# Recognizing a PIN family toxin with a minibinder

A surface that mixes exposed hydrophobic groups with charges of both signs poses a double problem: a partner must cover the nonpolar parts while compensating the polar groups it takes out of water. Here that surface belongs to a putative toxin-antitoxin system toxin component of the PIN family.

Target sequence: MPVVVIDTNLIIAGRWKRDSSSNRIIDRVIEGKLKAVYTTETKNENLYILEKVKAPKDYIDKILRFYRVSKKVYSKRKITACPDKADNRFLEVAVAGKADYIITSDRDLLDMREFEGVKILKPGAFERLYNIHFGR

Starting binder, 68 residues: QLSKEEKFKMLMGKFRYLMKKFGSAKAAFEEFQKFIPSLGLSFEDLDFDDVPDDDDDFGEFEDFFRRQ

Here is the predicted structure of the unmutated complex.
């Protein structure tokens, strides 16, 4: 079962676009078909933003279930491979969680293609890979 | 002028740009909420389910805001 890090921005986008690759990937994590890792910091940021954008209760409950079934990790490394600290935090989460993939729309991360064995993919690319190789 | 798809991508591209610029969700949101009315939108009325699933690619609009 693959282990993923999901970019914070994709969780926020799902507040306004429920029919998306990102939301289907989140559904697979909730269903126990995919494993996600996170830190307390990224979780708290997401929940703060979702409150501020007045996300509906059903979406908040979905994201709380997503975090409940996901694995909390603690980063011990400071990674500076990207200019932006926000992008480096996703690399740090991925290394700490021994993730197989980072799922993101961020071009700086996508241009790396991979980092220390962690593959970096767009949501749709991962969903297509998942359906071919993992979604049996 | 802007299609609904372009508005969604601009919205998410701007938010990503602000998160990187400020490194703080609170600071990014304070600026982001000022941007929403410029697209003729409000948080309560946003629904982009009918926008085609374009692999959630917001990067070209994030780059737009970075170059300003």

Binder helices 1 and 2 lie against target Ile12, Trp16 and Ile49, and a long acidic loop runs past target Lys17, Ser22 and Lys122 to helix 3. All structures and outcomes are computed predictions rather than measurements. Each step edits the reference, the best binder so far.

## Step 1: Lys20→Met/Asp56→Ala

The modelled interface deteriorates. In helix 1, Lys20 forms salt bridges with target Asp84, Asp87, Asp106 and Asp108, whereas neutral methionine only rests against Asp84. In the loop, alanine gives up hydrogen bonds to target Ser22. Either loss could be responsible.

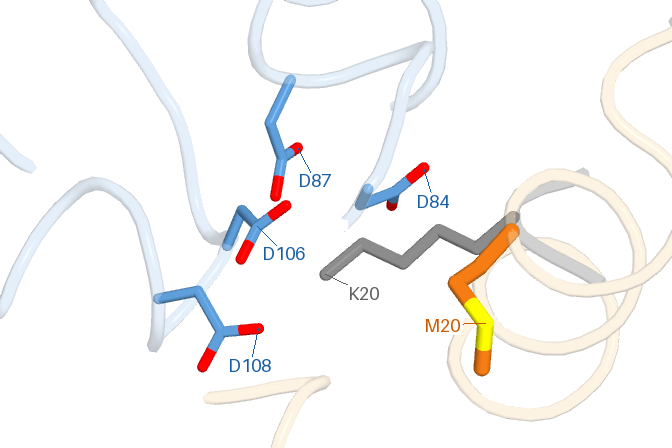
Lys20→Met beside target Asp84, Asp87, Asp106 and Asp108, with the old side chain gray, the new one orange and target residues blue. The close-ups each come from a single predicted structure, whose polar contacts are dashed; some don't hold up in repeat predictions, and the text doesn't count them.

## Step 2: Phe43→Trp/Val51→Gln/Phe58→Gly/Gly59→Trp

This variant underperforms in silico. The three loop edits sacrifice packing: position 43 against target Trp16 and Val53, 51 against Lys17, and 58 against Ala13. A new contact between binder Trp59 and target Arg107 apparently cannot compensate.

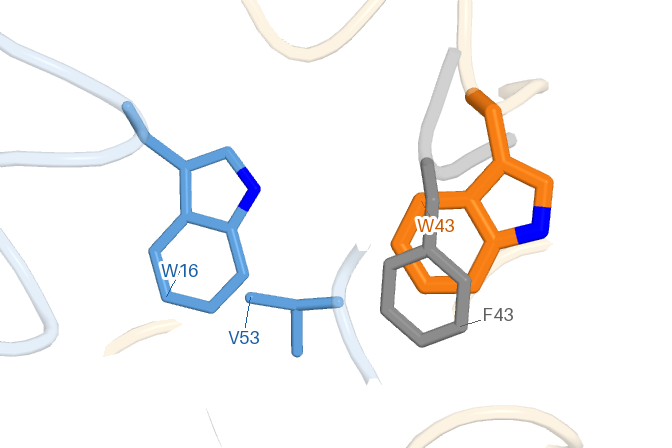
Phe43→Trp with target Trp16 and Val53.

## Step 3: Lys20→Arg/Leu46→Phe

The pair is expected to reduce affinity. Arginine preserves the charge but misses target Asp108, so the acidic cluster may prefer lysine's compact ammonium group. Phe46 still meets target Trp16, although the binder loop loses contacts farther along.

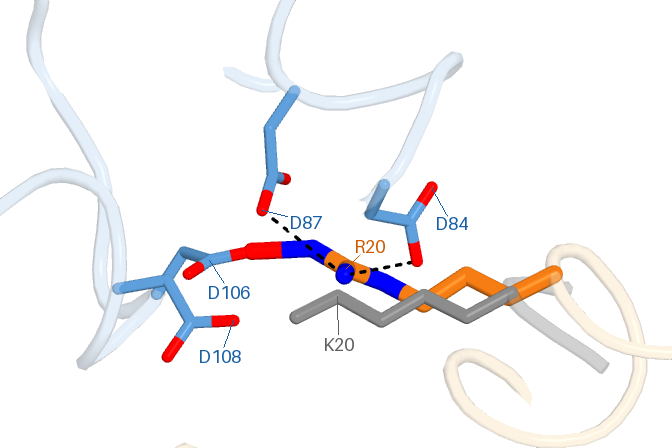
Lys20→Arg with target Asp84, Asp87, Asp106 and Asp108.

## Step 4: Met12→Phe/Lys26→Arg/Val51→Met/Glu60→Trp

By the model, this design is less likely to bind. It cannot be placed reliably, so contacts offer no explanation. In the reference, flexible Met12 fits against target Ile12, Ala13 and Trp16, where a rigid ring might be awkward.

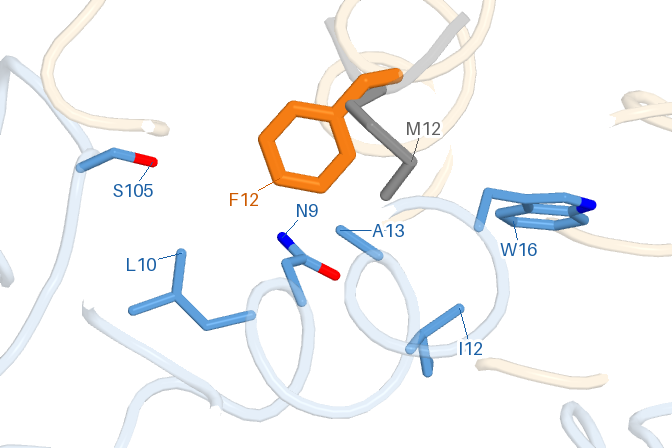
Met12→Phe with target residues including Ile12, Ala13 and Trp16.

## Step 5: Met19→Arg/Asp56→Glu

These edits are predicted to stabilize the complex, and both enter the reference. In helix 1, Met19 only grazes target Glu45, while arginine pairs with that carboxylate and hydrogen-bonds to target Asn9. Glu56, one methylene longer than aspartate, keeps the bonds to target Ser22 and also reaches Leu10 and the Ser21 backbone. Complementary charge and longer reach may both contribute.

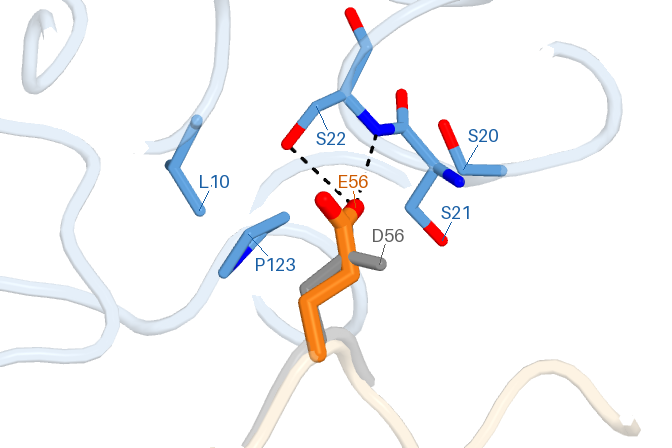
Asp56→Glu with target Leu10, Ser20, Ser21, Ser22 and Pro123.

## Step 6: Asp49→Met/Phe58→Gln

The modelled interface deteriorates sharply. Asp49 hydrogen-bonds to the backbone of target Arg18 and Asp19, a role for which methionine is poorly equipped. Polar glutamine, in turn, abandons the ring's contact with target Ala13. Neither new residue engages the target steadily.

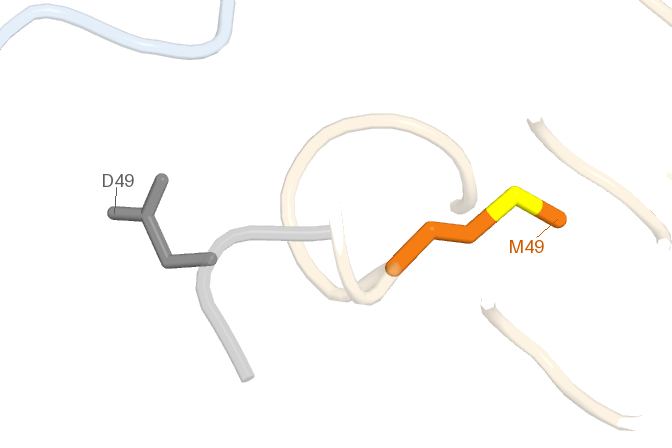
Asp49→Met, with the old binder overlaid on the new pose and no target residue near enough to draw.

## Step 7: Ala25→Glu/Phe48→Ser

Reduced affinity is expected. Glu25 in helix 2 gains contacts but brings its negative charge close to target Glu45. In the loop, Ser48 loses both the packing and the backbone hydrogen bond that phenylalanine makes with target Trp16. Repulsion and poorer cover of the indole are both plausible costs.

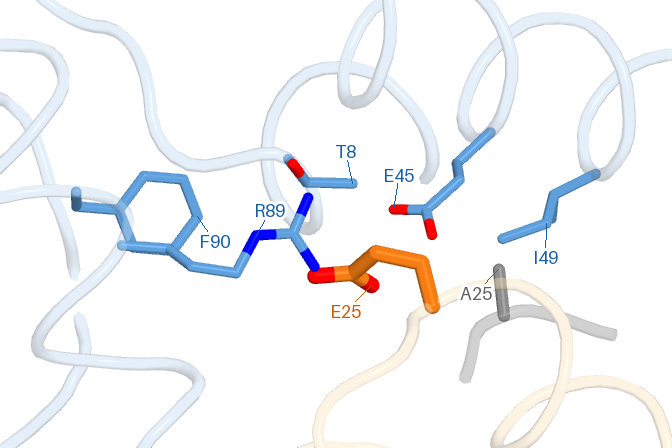
Ala25→Glu with target residues including Thr8, Glu45 and Ile49.

## Step 8: Phe15→Val/Ala25→Asn/Asp49→Glu/Gly59→Gln

The combination falls far behind the reference in silico. Val15 in helix 1 no longer reaches target Ile12 and Ile49, Asn25 leaves target Glu45 and Ile49, and the binder shifts. Because Glu49 retains the aspartate's hydrogen bonds, lost helix packing seems the likelier cause.

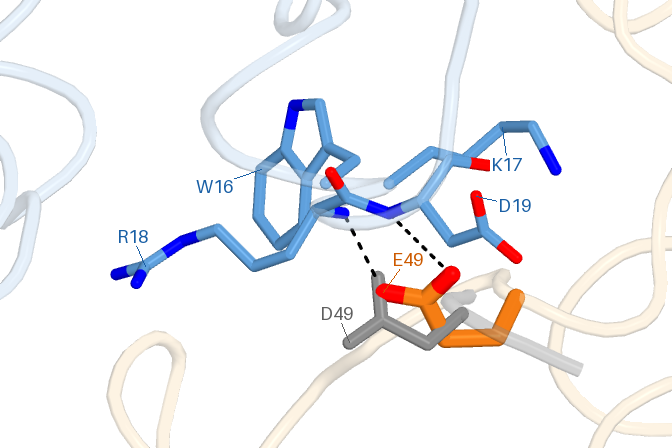
Asp49→Glu with target Trp16, Lys17, Arg18 and Asp19.

## Step 9: Phe15→Val/Glu56→His

The pair is predicted to destabilize the complex greatly. Valine again vacates the target's isoleucine patch, and histidine does not reproduce the carboxylate's hydrogen bonds to target Ser21 and Ser22. A nonpolar and a polar attachment disappear together.

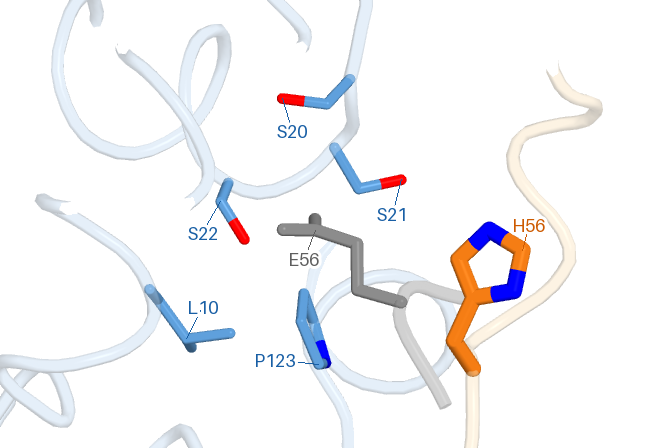
Glu56→His with target Leu10, Ser20, Ser21, Ser22 and Pro123.

## Step 10: Asp49→Asn/Asp55→Tyr

Binding becomes less likely, by the model. Asn49 preserves the hydrogen bonds but not the packing against target Arg18. Tyr55 loses contact with target Lys122 and the Gly124 backbone. Removing negative charges beside basic target residues probably adds to the cost.

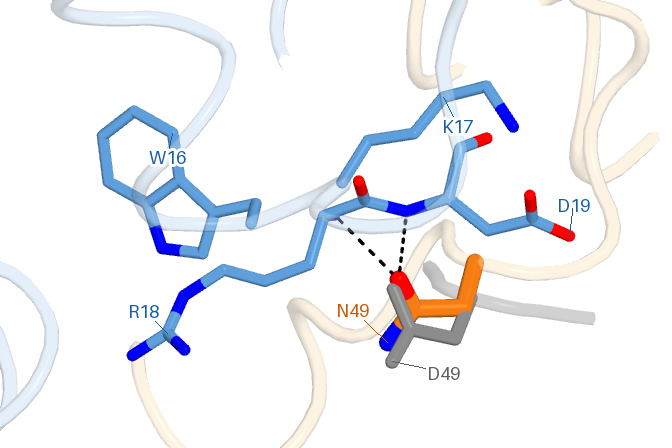
Asp49→Asn with target Trp16, Lys17, Arg18 and Asp19.

## Step 11: Met12→Leu/Lys26→Glu/Leu46→Val/Glu60→Ile

This variant underperforms by a wide margin in silico. In the reference, Met12 and Leu46 help enclose target Trp16, and Lys26 lies against target Tyr48. The edits may disturb this packing, but without a dependable structure the cause stays open.

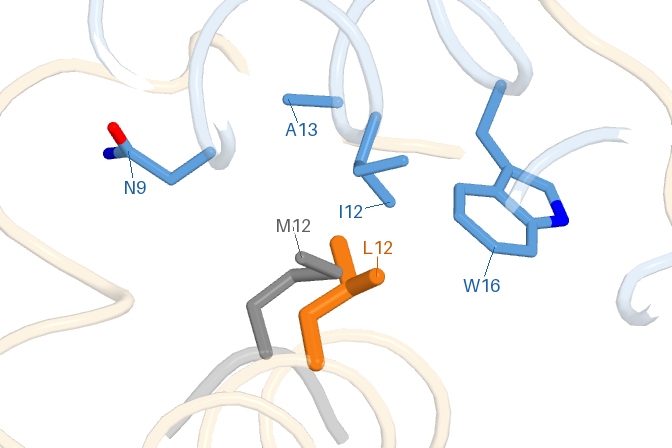
Met12→Leu with target Asn9, Ile12, Ala13 and Trp16.

## Step 12: Phe8→Gln/Lys20→His/Glu44→Tyr/Glu56→Leu

A large drop in affinity is expected. The edits replace the ring beside target Lys17 and the charged partners of the target's aspartate cluster, Lys54 and Ser22. No trustworthy arrangement emerges, so the new contacts are unknown.

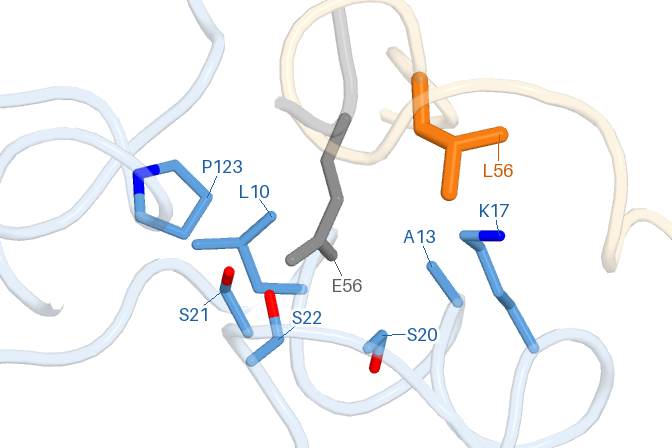
Glu56→Leu with target residues including Leu10, Ser21, Ser22 and Pro123.

## Step 13: Arg19→Ser/Glu56→His

The complex is predicted to be less stable. Short, neutral serine loses target Asn9 and Glu45, and His56 again only brushes target Ser105. Step 9 shares the histidine and fares worse, suggesting that Phe15→Val costs more than Arg19→Ser in this setting.

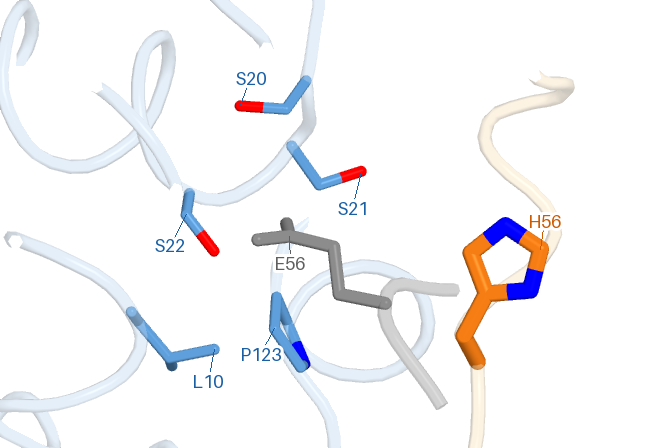
Glu56→His beside target Leu10, Ser20, Ser21, Ser22 and Pro123.

## Step 14: Arg19→Leu/Phe43→Tyr/Asp47→Met/Glu56→Ser

The model finds this design much less likely to bind. Both side chains gained in step 5 are gone, and the ring facing target Trp16 and Val53 acquires a hydroxyl. The binder's placement is too uncertain to show which change matters.

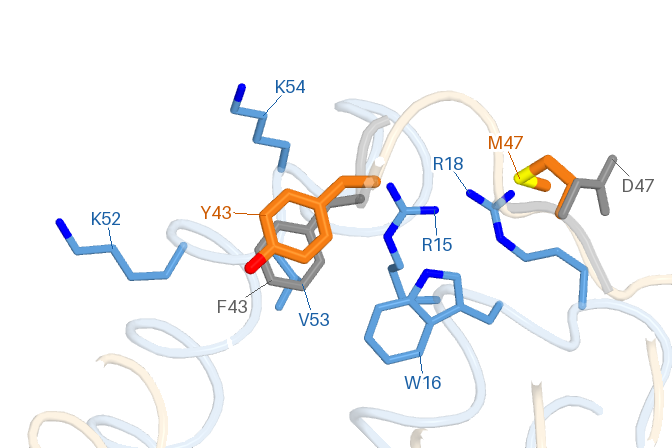
Phe43→Tyr/Asp47→Met with target residues including Arg15, Trp16 and Val53.

## Step 15: Phe58→Trp/Gly59→Ser

The modelled interface improves, and both edits are carried forward. The larger indole keeps the contact with target Ala13 and extends over Asn9 and Leu10, while Ser59 in helix 3 settles against target Arg107. This broader packing appears to outweigh the loss of binder Arg16's salt bridges to target Asp7 and Asp106.

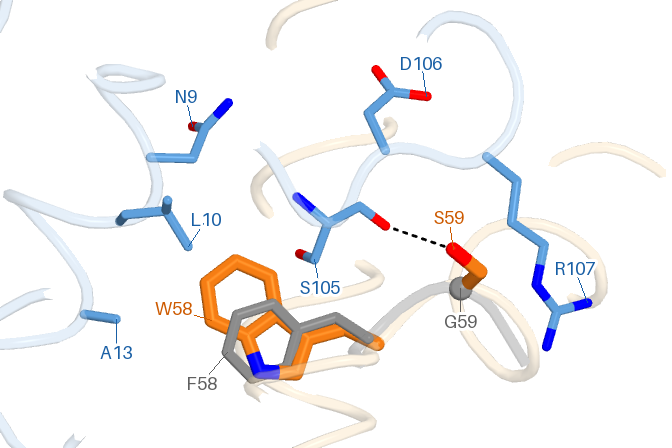
Phe58→Trp/Gly59→Ser with target residues including Asn9, Leu10, Ala13 and Arg107.

## Step 16: Phe15→Ile/Arg16→His/Ala25→Thr/Asp53→Leu

Severe destabilization is predicted. The binder sits differently, with none of the three edited helix positions in steady contact. In the loop, Leu53 touches target Lys17 but cannot supply aspartate's side-chain hydrogen bonds to target Ser21. The rearrangement obscures individual contributions.

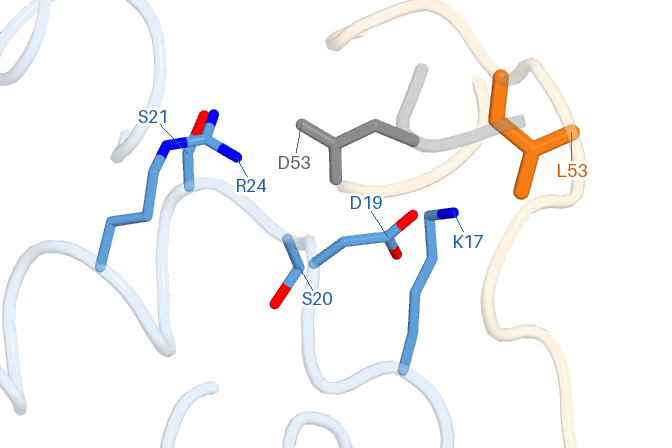
Asp53→Leu with target Lys17, Asp19, Ser20, Ser21 and Arg24.

## Step 17: Leu11→Ile/Arg16→Met/Ala25→Pro/Phe29→Thr

This design outperforms the reference in silico and replaces it. Met16 keeps the contact with target Asn9, succeeding an arginine already without salt bridges. In helix 2, Pro25 stays against target Glu45, and Thr29 trades target Val53 for Tyr48 as binder Phe32 takes up Val53. Ile11 withdraws from target Trp16. These mixed changes do not clearly explain the gain.

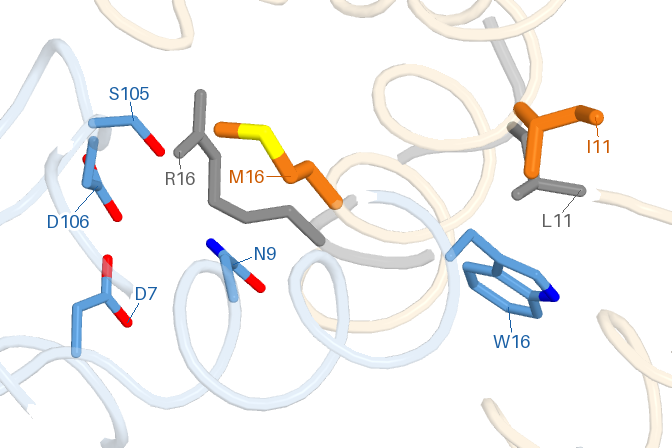
Leu11→Ile/Arg16→Met with target Asp7, Asn9, Trp16, Ser105 and Asp106.

## The resulting design

The best design combines steps 5, 15 and 17: Leu11→Ile/Arg16→Met/Met19→Arg/Ala25→Pro/Phe29→Thr/Asp56→Glu/Phe58→Trp/Gly59→Ser. It far outperforms the start in silico, and its interface is predicted with confidence.

Final sequence: QLSKEEKFKMIMGKFMYLRKKFGSPKAATEEFQKFIPSLGLSFEDLDFDDVPDDDEDWSEFEDFFRRQ

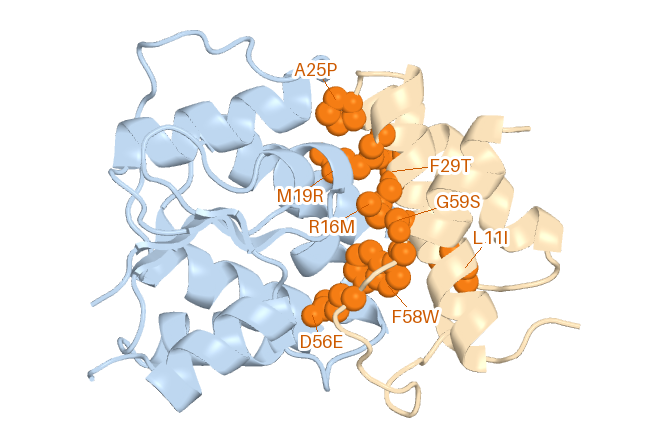
The final complex, with the target pale blue, the binder pale orange and side chains that differ from the start as orange spheres.

## What this target asks of a binder

Every step combines edits, so preferences at single positions are inferences. The predictions favor broad nonpolar cover: binder Phe15 over target Ile12 and Ile49, binder Trp58 over target Leu10 and Ala13, and binder Met12, Phe32, Phe43, Leu46 and Phe48 around target Trp16.

They also favor charges with suitable reach. Helix 1 offers Arg19 to target Glu45 and Lys20 to the aspartate cluster. The loop offers Asp49, Asp53, Asp55 and Glu56 to the target backbone at Arg18, Ser21, Gly124 and Ser22, respectively.

The changes to avoid, by the model, are smaller branched residues at binder position 15, loss of the ring at 48 or 58, an acid at 25 beside target Glu45, and removal of those paired charges. Even conservative exchanges deserve caution, since the same charge need not reach the same partners.